Biochemist: The target is a phage baseplate plug family protein from Eubacteriales: MDYFKIILPTGQNDYLCRTMLDGELCVLHLSYNSTGDFWTIGFCNDEGEPIVDGIRLVPNFPLNVWYTSYSVPQGALVVLSTEERITRYSFDDGSASLCYIPTGELLE

The starting minibinder is: NSKEKYKIYNISQFENGVIQLLIQYKGKLEPIPISYKPGEKLDKEEILKQFEEKIKFVDDEEFRKKIKKFFEEFLKKL

Predicted structure:
């Protein structure tokens, strides 16, 4: 199964990034919630306003179940990890990786 | 397909100062990070120069041209 990896810069708790998913420029928002000790991801429009946000990251679970009803790329965002939790530092130390499985790969 | 020797996957611009290109080169995923100064007007000429230096390892001329075109199109959308 083809996928690609979105490599996050180290040392940050809140990421707003512009990336191409399925040939479309989109804005992703990743944020660490210190109160709950978890990360979230969402999609924003070109102005940075949320379309759908607050999707909790958990290991090895295809997140597209949470955004199928929104006008965003329909491929599967997934956090690949061998650990049972995604901690504040998991993207920094490489134990977790944010990946995207293109829509074309999911239709197989 | 995932078995191609050379493939362009994605470019992401992070507001903290990193543009990340992800390619497949000789069957392996290769992340190519480009630094820029966040919170300032993008110096697209300098970003492109850094990018060209970092893709010199790609020995296939046609693939290198495709990467450059893809990167330049991405910069225009920023």
């Amino acid at each position: 199964m083809d996928y690609f990896k979105i490599i996050l810069p180290t040392g940050q708790n809140d990421y707003l990034c512009r990336t191409m998913l399925d040939g479309e420029l989109c804005v992703l928002h990743l944020s660490y919630n210190s109160t709950g000790d978890f990360w979230t991801i969402g999609f924003c429009n070109d102005e940075g306003e949320p379309i759908v946000d607050g999707i909790r990251l958990v290991p090895n679970f295809p997140l597209n179940v949470w955004y199928t009803s929104y006008s965003v790329p329909q491929g599967a965002l997934v956090v690949l990890s061998t650990e049972e939790r995604i901690t504040r530092y998991s993207f920094d130390d490489g134990s977790a990786s944010l990946c995207y499985i293109p829509t074309g790969e999911l239709l197989e | 397909n995932s078995k191609e020797k050379y493939k362009i996957y994605n470019i992401s611009q992070f507001e903290n100062g990193v543009i990340q290109l992800l390619i497949q080169y000789k069957g392996k995923l290769e992340p190519i990070p480009i630094s820029y100064k966040p919170g300032e007007k993008l110096d697209k000429e300098e970003i492109l120069k850094q990018f060209e230096e970092k893709i010199k390892f790609v020995d296939d001329e046609e693939f290198r041209k495709k990467i450059k075109k893809f990167f330049e199109e991405f910069l225009k959308k920023l």

Every effect on binding we discuss, like every structure, is computed rather than measured.

The first round makes the binder replacements S2T and Q13I. What happens?

Structural biologist: The starting design has no reliable placement on the target, so neither S2, in a loop, nor Q13, in the first strand, has contacts to describe. The pair is predicted to be damaging and is dropped. The variant cannot be placed either, which leaves the reason unknown.

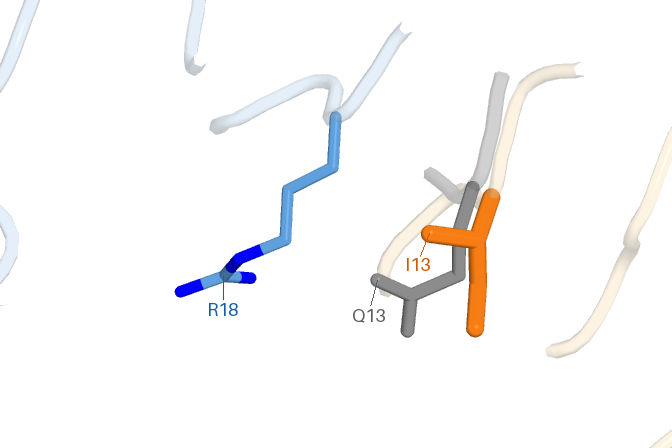
Q13I near target R18, with the old side chain gray, the new one orange and target residues blue. Only one of the repeated predictions is pictured each time, with dashes for its possible hydrogen bonds; a bond that most other predictions lack is treated as absent in the text.

Biochemist: What about S2N with E15F, again on the starting design?

Structural biologist: Both are loop positions with no assignable contacts yet. The variant is far more likely to bind, by the model, and becomes the best design so far. Binder F15 lies against target L16, C17, R18 and V27, and its backbone hydrogen-bonds to that of L16, while binder N2 finds no lasting partner. Trading a charge for a nonpolar ring may anchor the loop on this target strand, although neither replacement is tested alone.

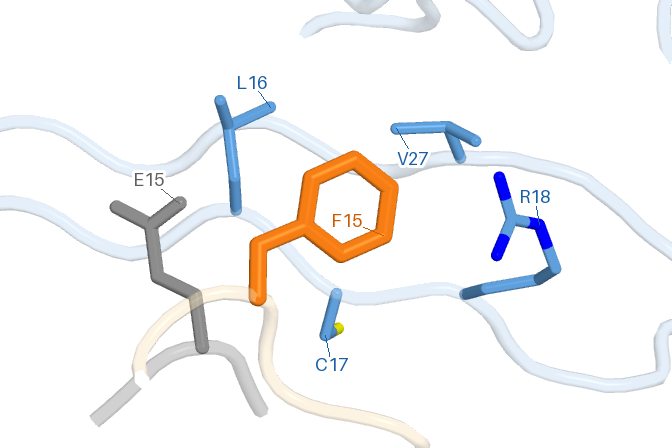
E15F beside target L16, C17, R18 and V27.

Biochemist: How does Y9Q, in the binder's first strand, fare?

Structural biologist: The tyrosine only grazes target Y3, F4 and K5. Glutamine outperforms it in silico and is carried forward. It rests against target F4, as binder N10 now does, and binder N1 meets target Y3. The slimmer side chain probably lets this stretch settle closer.

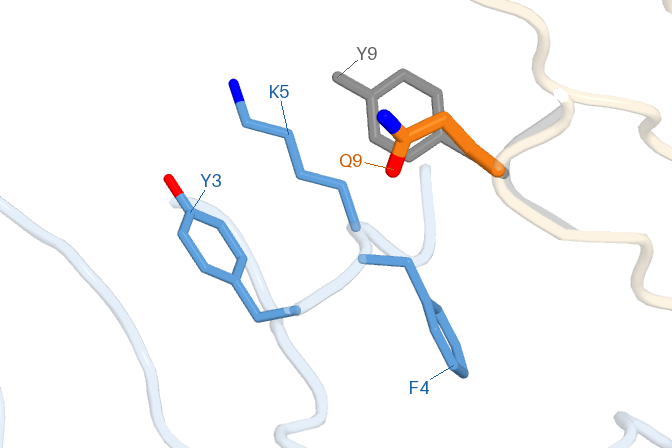
Y9Q with target Y3, F4 and K5.

Biochemist: And F15N together with N16P?

Structural biologist: Binder F15 covers the patch around target L16, and binder N16 hydrogen-bonds to target Q12. This pair underperforms in silico and is set aside. N15 merely brushes target Q12, and P16 has no consistent contact. Binder K7 and N10 find new hydrogen bonds, but those from N10 to target K5 and from binder Q13 to target R18 disappear. The loop seems to lift away, though this round cannot say which replacement is responsible.

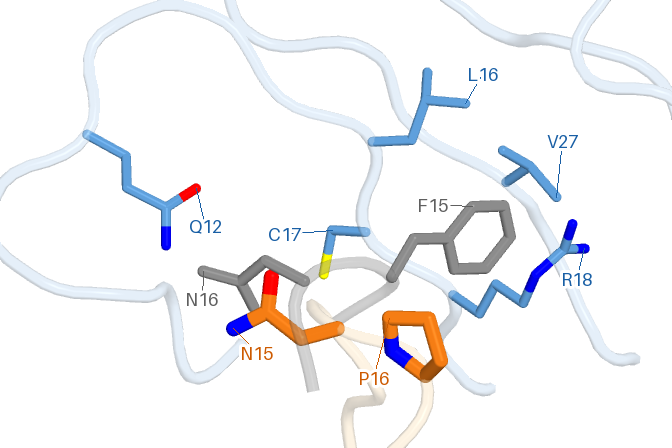
F15N and N16P near target Q12, L16, C17, R18 and V27.

Biochemist: What does a larger ring do, with F15W?

Structural biologist: Phenylalanine contacts target L16, C17, R18 and V27. Tryptophan is predicted to be damaging, so F15 stays. W15 keeps the backbone bond to target L16, but leaves C17 and reaches G48, and binder N1 loses target Y3. The bigger ring may sit less neatly on the patch.

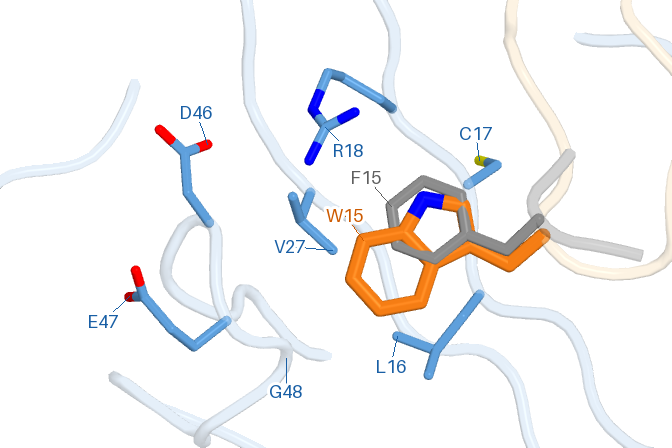
F15W among target L16, C17, R18, V27 and G48.

Biochemist: And an acid there, F15D?

Structural biologist: The starting point is the same ring packing and backbone bond to target L16. With aspartate the design is less likely to bind, by the model, and is not kept. D15 hardly reaches L16, the backbone bond is gone, and hydrogen bonds along the binder's first strand rearrange. A carboxylate is probably too costly to strip of water here, even with target R18 nearby.

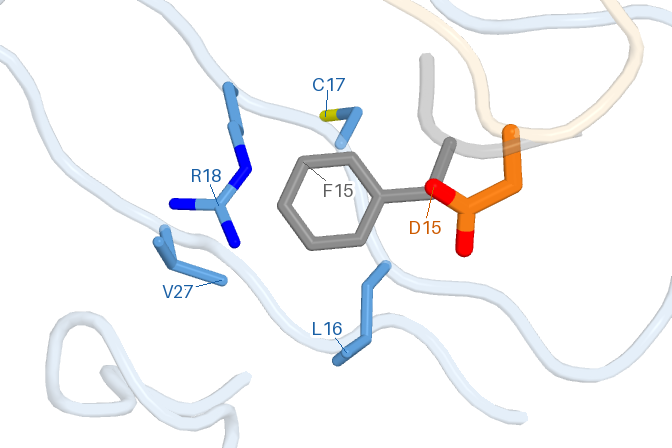
F15D with target L16, C17, R18 and V27.

Biochemist: What about F15N on its own?

Structural biologist: It again replaces the ring lying across the target's L16 patch. It is predicted to be tolerated, with no real gain, so F15 remains. N15 preserves the backbone pairing with target L16, packs against it and adds a hydrogen bond to its backbone, which may compensate for the lost ring. Binder V18 and F74 also pick up target P9 and M20, respectively, while some other contacts lapse. An aromatic is thus not essential, and the earlier pair's setback points to N16P, at least alongside N15.

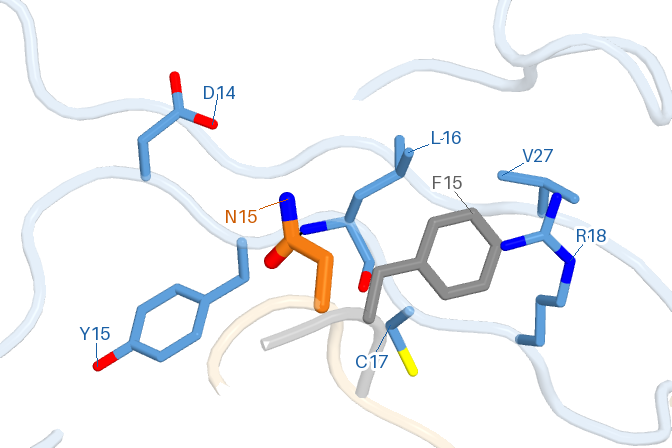
F15N alongside target residues D14 through R18, and V27.

Biochemist: How does F15I compare?

Structural biologist: Phenylalanine offers both nonpolar contact and backbone pairing at target L16. Isoleucine underperforms severely in silico and is discarded. The binder no longer has a dependable placement, so contacts cannot explain it. Branching close to the backbone might disturb the loop; hydrophobicity alone is evidently insufficient.

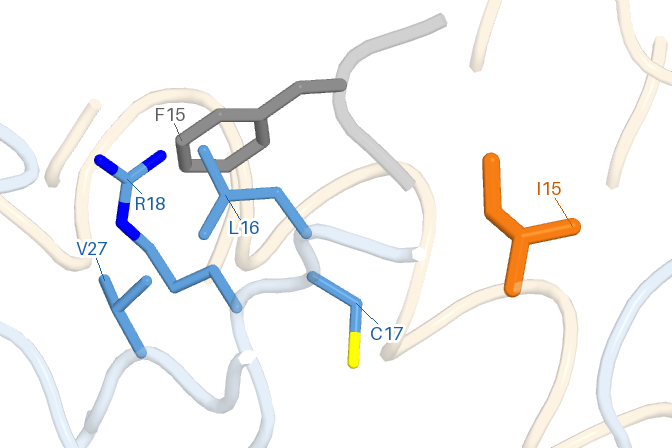
F15I laid onto the earlier design's pose, near target L16, C17, R18 and V27.

Biochemist: N10Q lengthens a side chain in the first strand. What follows?

Structural biologist: Binder N10 sits against target F4 and hydrogen-bonds to the backbone of K5. The replacement is predicted to be highly damaging, and N10 is retained. Q10 bonds to target T19 instead, while binder N1 loses target Y3 and binder L22 loses target K5. The extra methylene may push the binder off the target's N-terminal stretch.

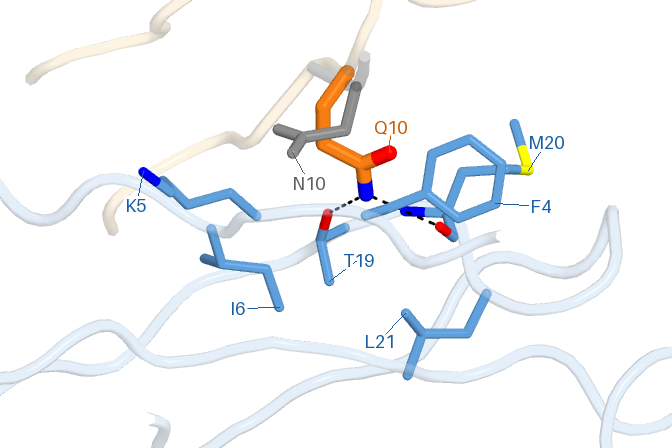
N10Q amid target F4, K5, I6, T19, M20 and L21.

Biochemist: What does N2T do?

Structural biologist: Binder N2 has no persistent partner at this stage. The variant is about as likely to bind, by the model, and is not adopted. Threonine just skims target D2, probably too lightly to matter.

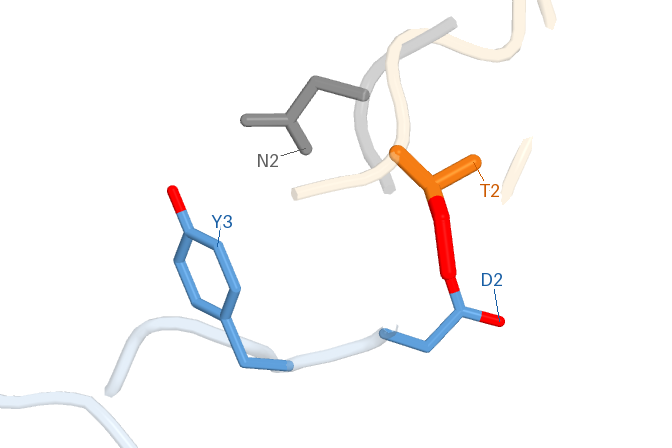
N2T near target D2 and Y3.

Biochemist: And K77R, in the binder's second helix?

Structural biologist: The lysine leans on target M20 and L25. Arginine performs about equally in silico, so K77 stays. R77 keeps both contacts and adds a hydrogen bond to the backbone of target G23. The shared packing may be what counts, since a surface hydrogen bond must compete with water.

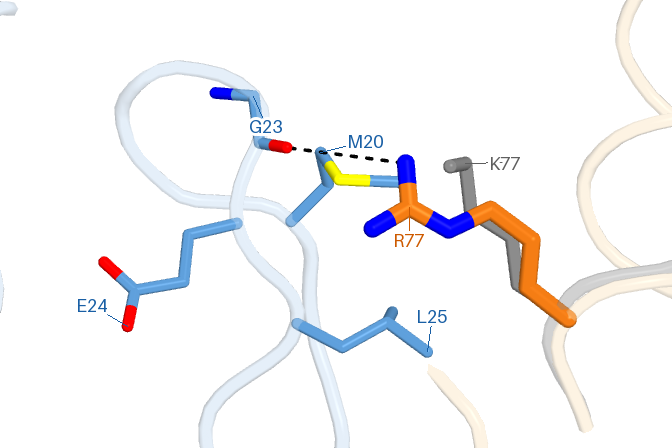
K77R with target M20, G23, E24 and L25.

Biochemist: What comes of combining L29I and L78F?

Structural biologist: Binder L29, in the third strand, contacts target K5, while the terminal L78 scarcely meets target R18. Together the replacements are predicted to be damaging, and neither is kept. F78 does lie against R18, but I29 gives up K5 for a glancing touch on target I7, and binder N1 loses target Y3. Those losses may outweigh the gain, though the two effects cannot be separated.

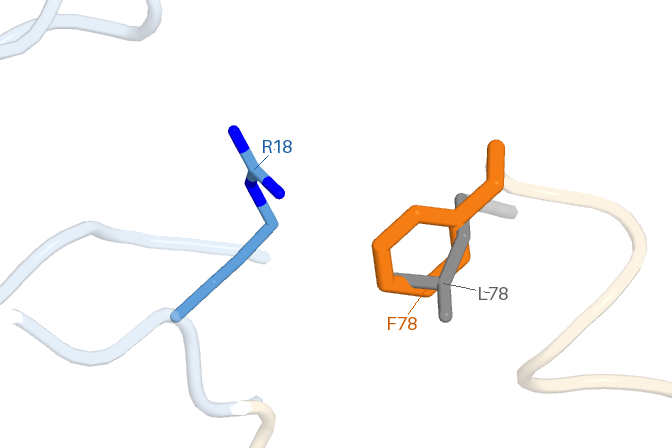
L78F beside target R18.

Biochemist: How about a negative charge near the binder's N terminus, N2D?

Structural biologist: The asparagine still holds nothing steadily on the target. Aspartate is predicted to be tolerated, leaving the best design so far unchanged. It finds no stable partner either, which probably explains the indifference, and binder N1 leaves target Y3 without evident cost.

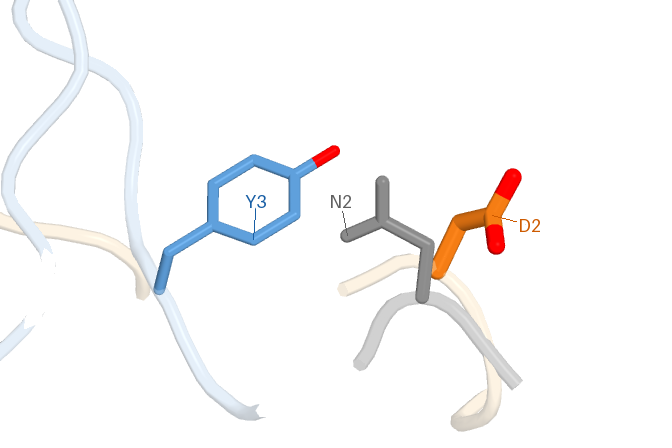
N2D near target Y3.

Biochemist: What happens with N2M and Q20W?

Structural biologist: Binder N2 is unengaged, whereas Q20, in the second strand, hydrogen-bonds to the backbone of target I7. This design is far less likely to bind, by the model, and is dropped. It has no trustworthy position on the target. A bulky indole might crowd the region around I7, but methionine's share is unknown.

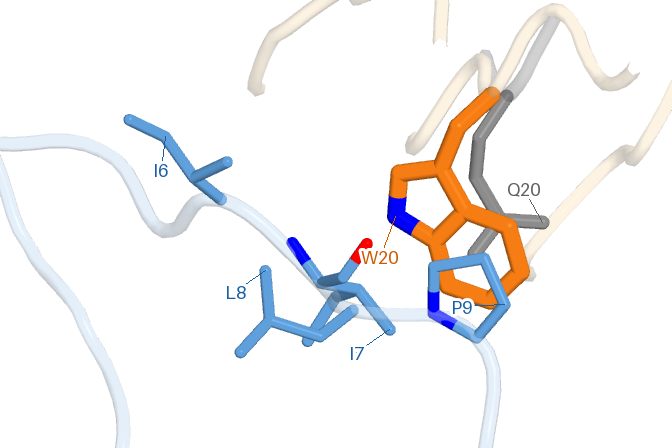
Q20W laid onto the earlier design's pose, with target I6, I7, L8 and P9.

Biochemist: What does L78Q do at the binder's C terminus?

Structural biologist: The leucine makes only faint contact with target R18. Glutamine underperforms in silico, so L78 remains. Q78 hydrogen-bonds to R18 and binder V18 gains target P9, but binder F74 comes off target L25, binder K77 off target M20, and binder N1 off target Y3. The new polar bond may not repay the helix's lost nonpolar packing.

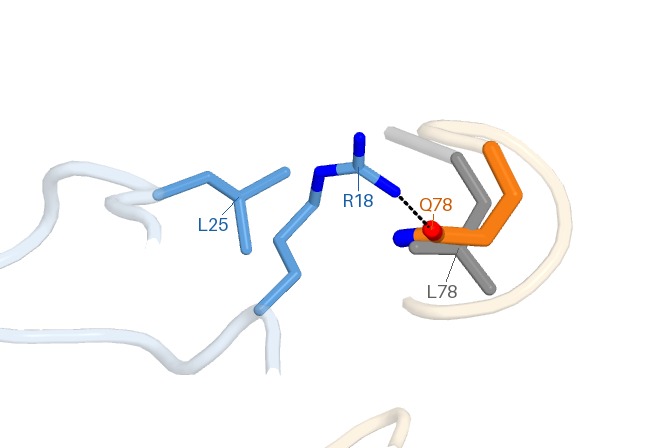
L78Q near target R18 and L25.

Biochemist: And F14Q, in the first strand?

Structural biologist: Binder F14 nestles against target L8, P9, Y15 and C17. The replacement is predicted to be strongly advantageous, giving a new best design so far. Q14 touches only P9, but binder N2 now packs against and hydrogen-bonds to target Y3, and binder K7 bonds to Y3's backbone. Meanwhile, binder N10 leaves target F4 and K5, and binder S12 loses its bond to target T19. The local contacts do not explain the gain; perhaps removing the ring lets the whole strand seat better.

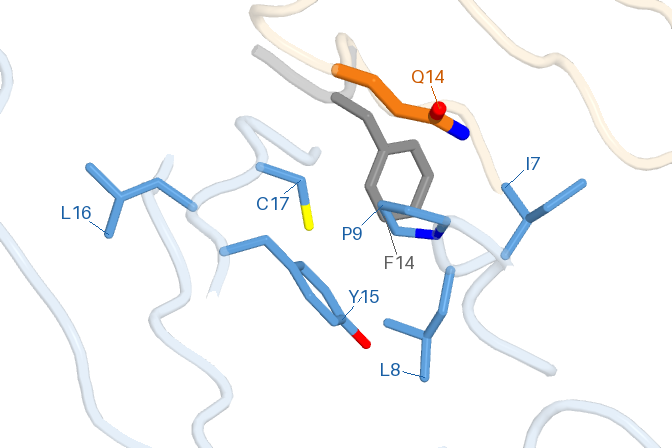
F14Q among target L8, P9, Y15 and C17.

Biochemist: How do Q20H and L22Q fare together in the second strand?

Structural biologist: Binder Q20 now rests on target I7, and binder L22 on target K5 and I7. The pair underperforms by a wide margin in silico and is rejected. Both new residues still contact I7, and Q22 hydrogen-bonds to the backbone of K5. Binder N10 and Q14 gain contacts, but binder N2 and K7 lose their hold on target Y3. Giving up leucine's nonpolar cover may shift the binder, though neither replacement is isolated.

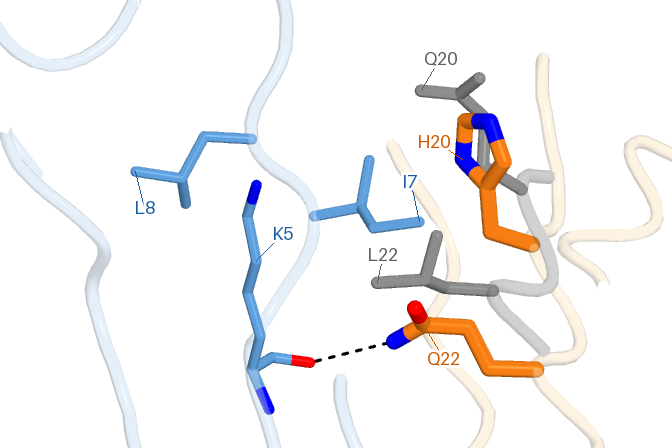
L22Q and Q20H with target K5, I7 and L8.

Biochemist: What about Q9M?

Structural biologist: Binder Q9, in the first strand, now hydrogen-bonds to the backbone of target K5. Methionine makes binding less likely, by the model, and is not kept. It lies against target F4 and K5 without that bond. Since glutamine also beats tyrosine here, a slender polar amide seems to suit the exposed backbone.

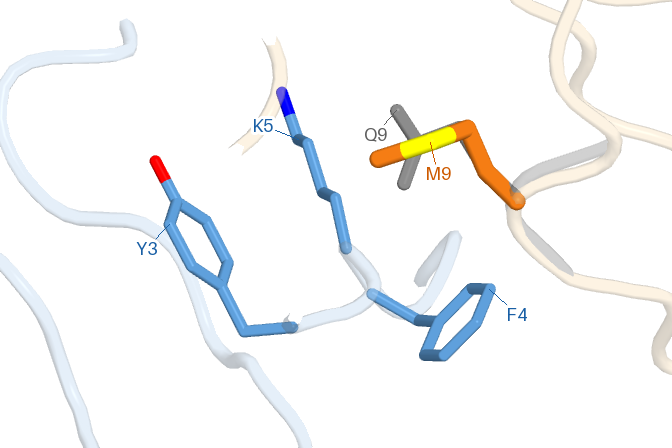
Q9M beside target Y3, F4 and K5.

Biochemist: Which design is the best overall?

Structural biologist: The one carrying S2N, Y9Q, F14Q and E15F, which far outperforms the start in silico and has a confidently predicted interface: NNKEKYKIQNISQQFNGVIQLLIQYKGKLEPIPISYKPGEKLDKEEILKQFEEKIKFVDDEEFRKKIKKFFEEFLKKL

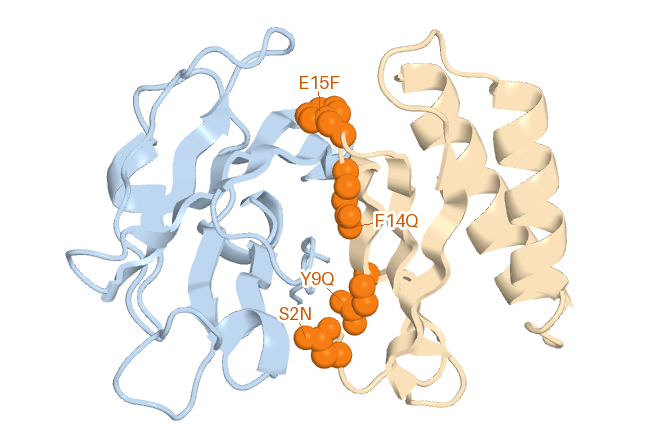
The whole final complex, with the target pale blue, the binder pale orange and the side chains that differ from the start as orange spheres.

Biochemist: What does this target want from a binder?

Structural biologist: The predictions favor a largely polar first strand that hydrogen-bonds along the target's backbone: binder K7 to target Y3, Q9 to target K5, and N10 and S12 to target I7. Binder K7 also forms a salt bridge with target D2, and binder Q13 pairs with target R18. The preferred side chains are glutamine at binder positions 9 and 14 and the shorter asparagine at 10.

Nonpolar packing surrounds that strand. Binder F15 covers target L16, C17 and R18, although asparagine, which keeps the backbone pairing, is tolerated there. Binder L22 lies on target K5 and I7, while binder F70, F74 and a lysine or arginine at 77 cover the target's M20 and L25 patch.

The predictions argue against tryptophan, aspartate or isoleucine at binder position 15, tyrosine or methionine at 9, phenylalanine at 14, and glutamine at 10 or 78. Replacements at 13, 16, 20, 22 and 29 fare poorly too, but only in pairs, so those warnings are less certain. An added local contact is no guarantee of a predicted gain; how the whole binder sits seems to matter more.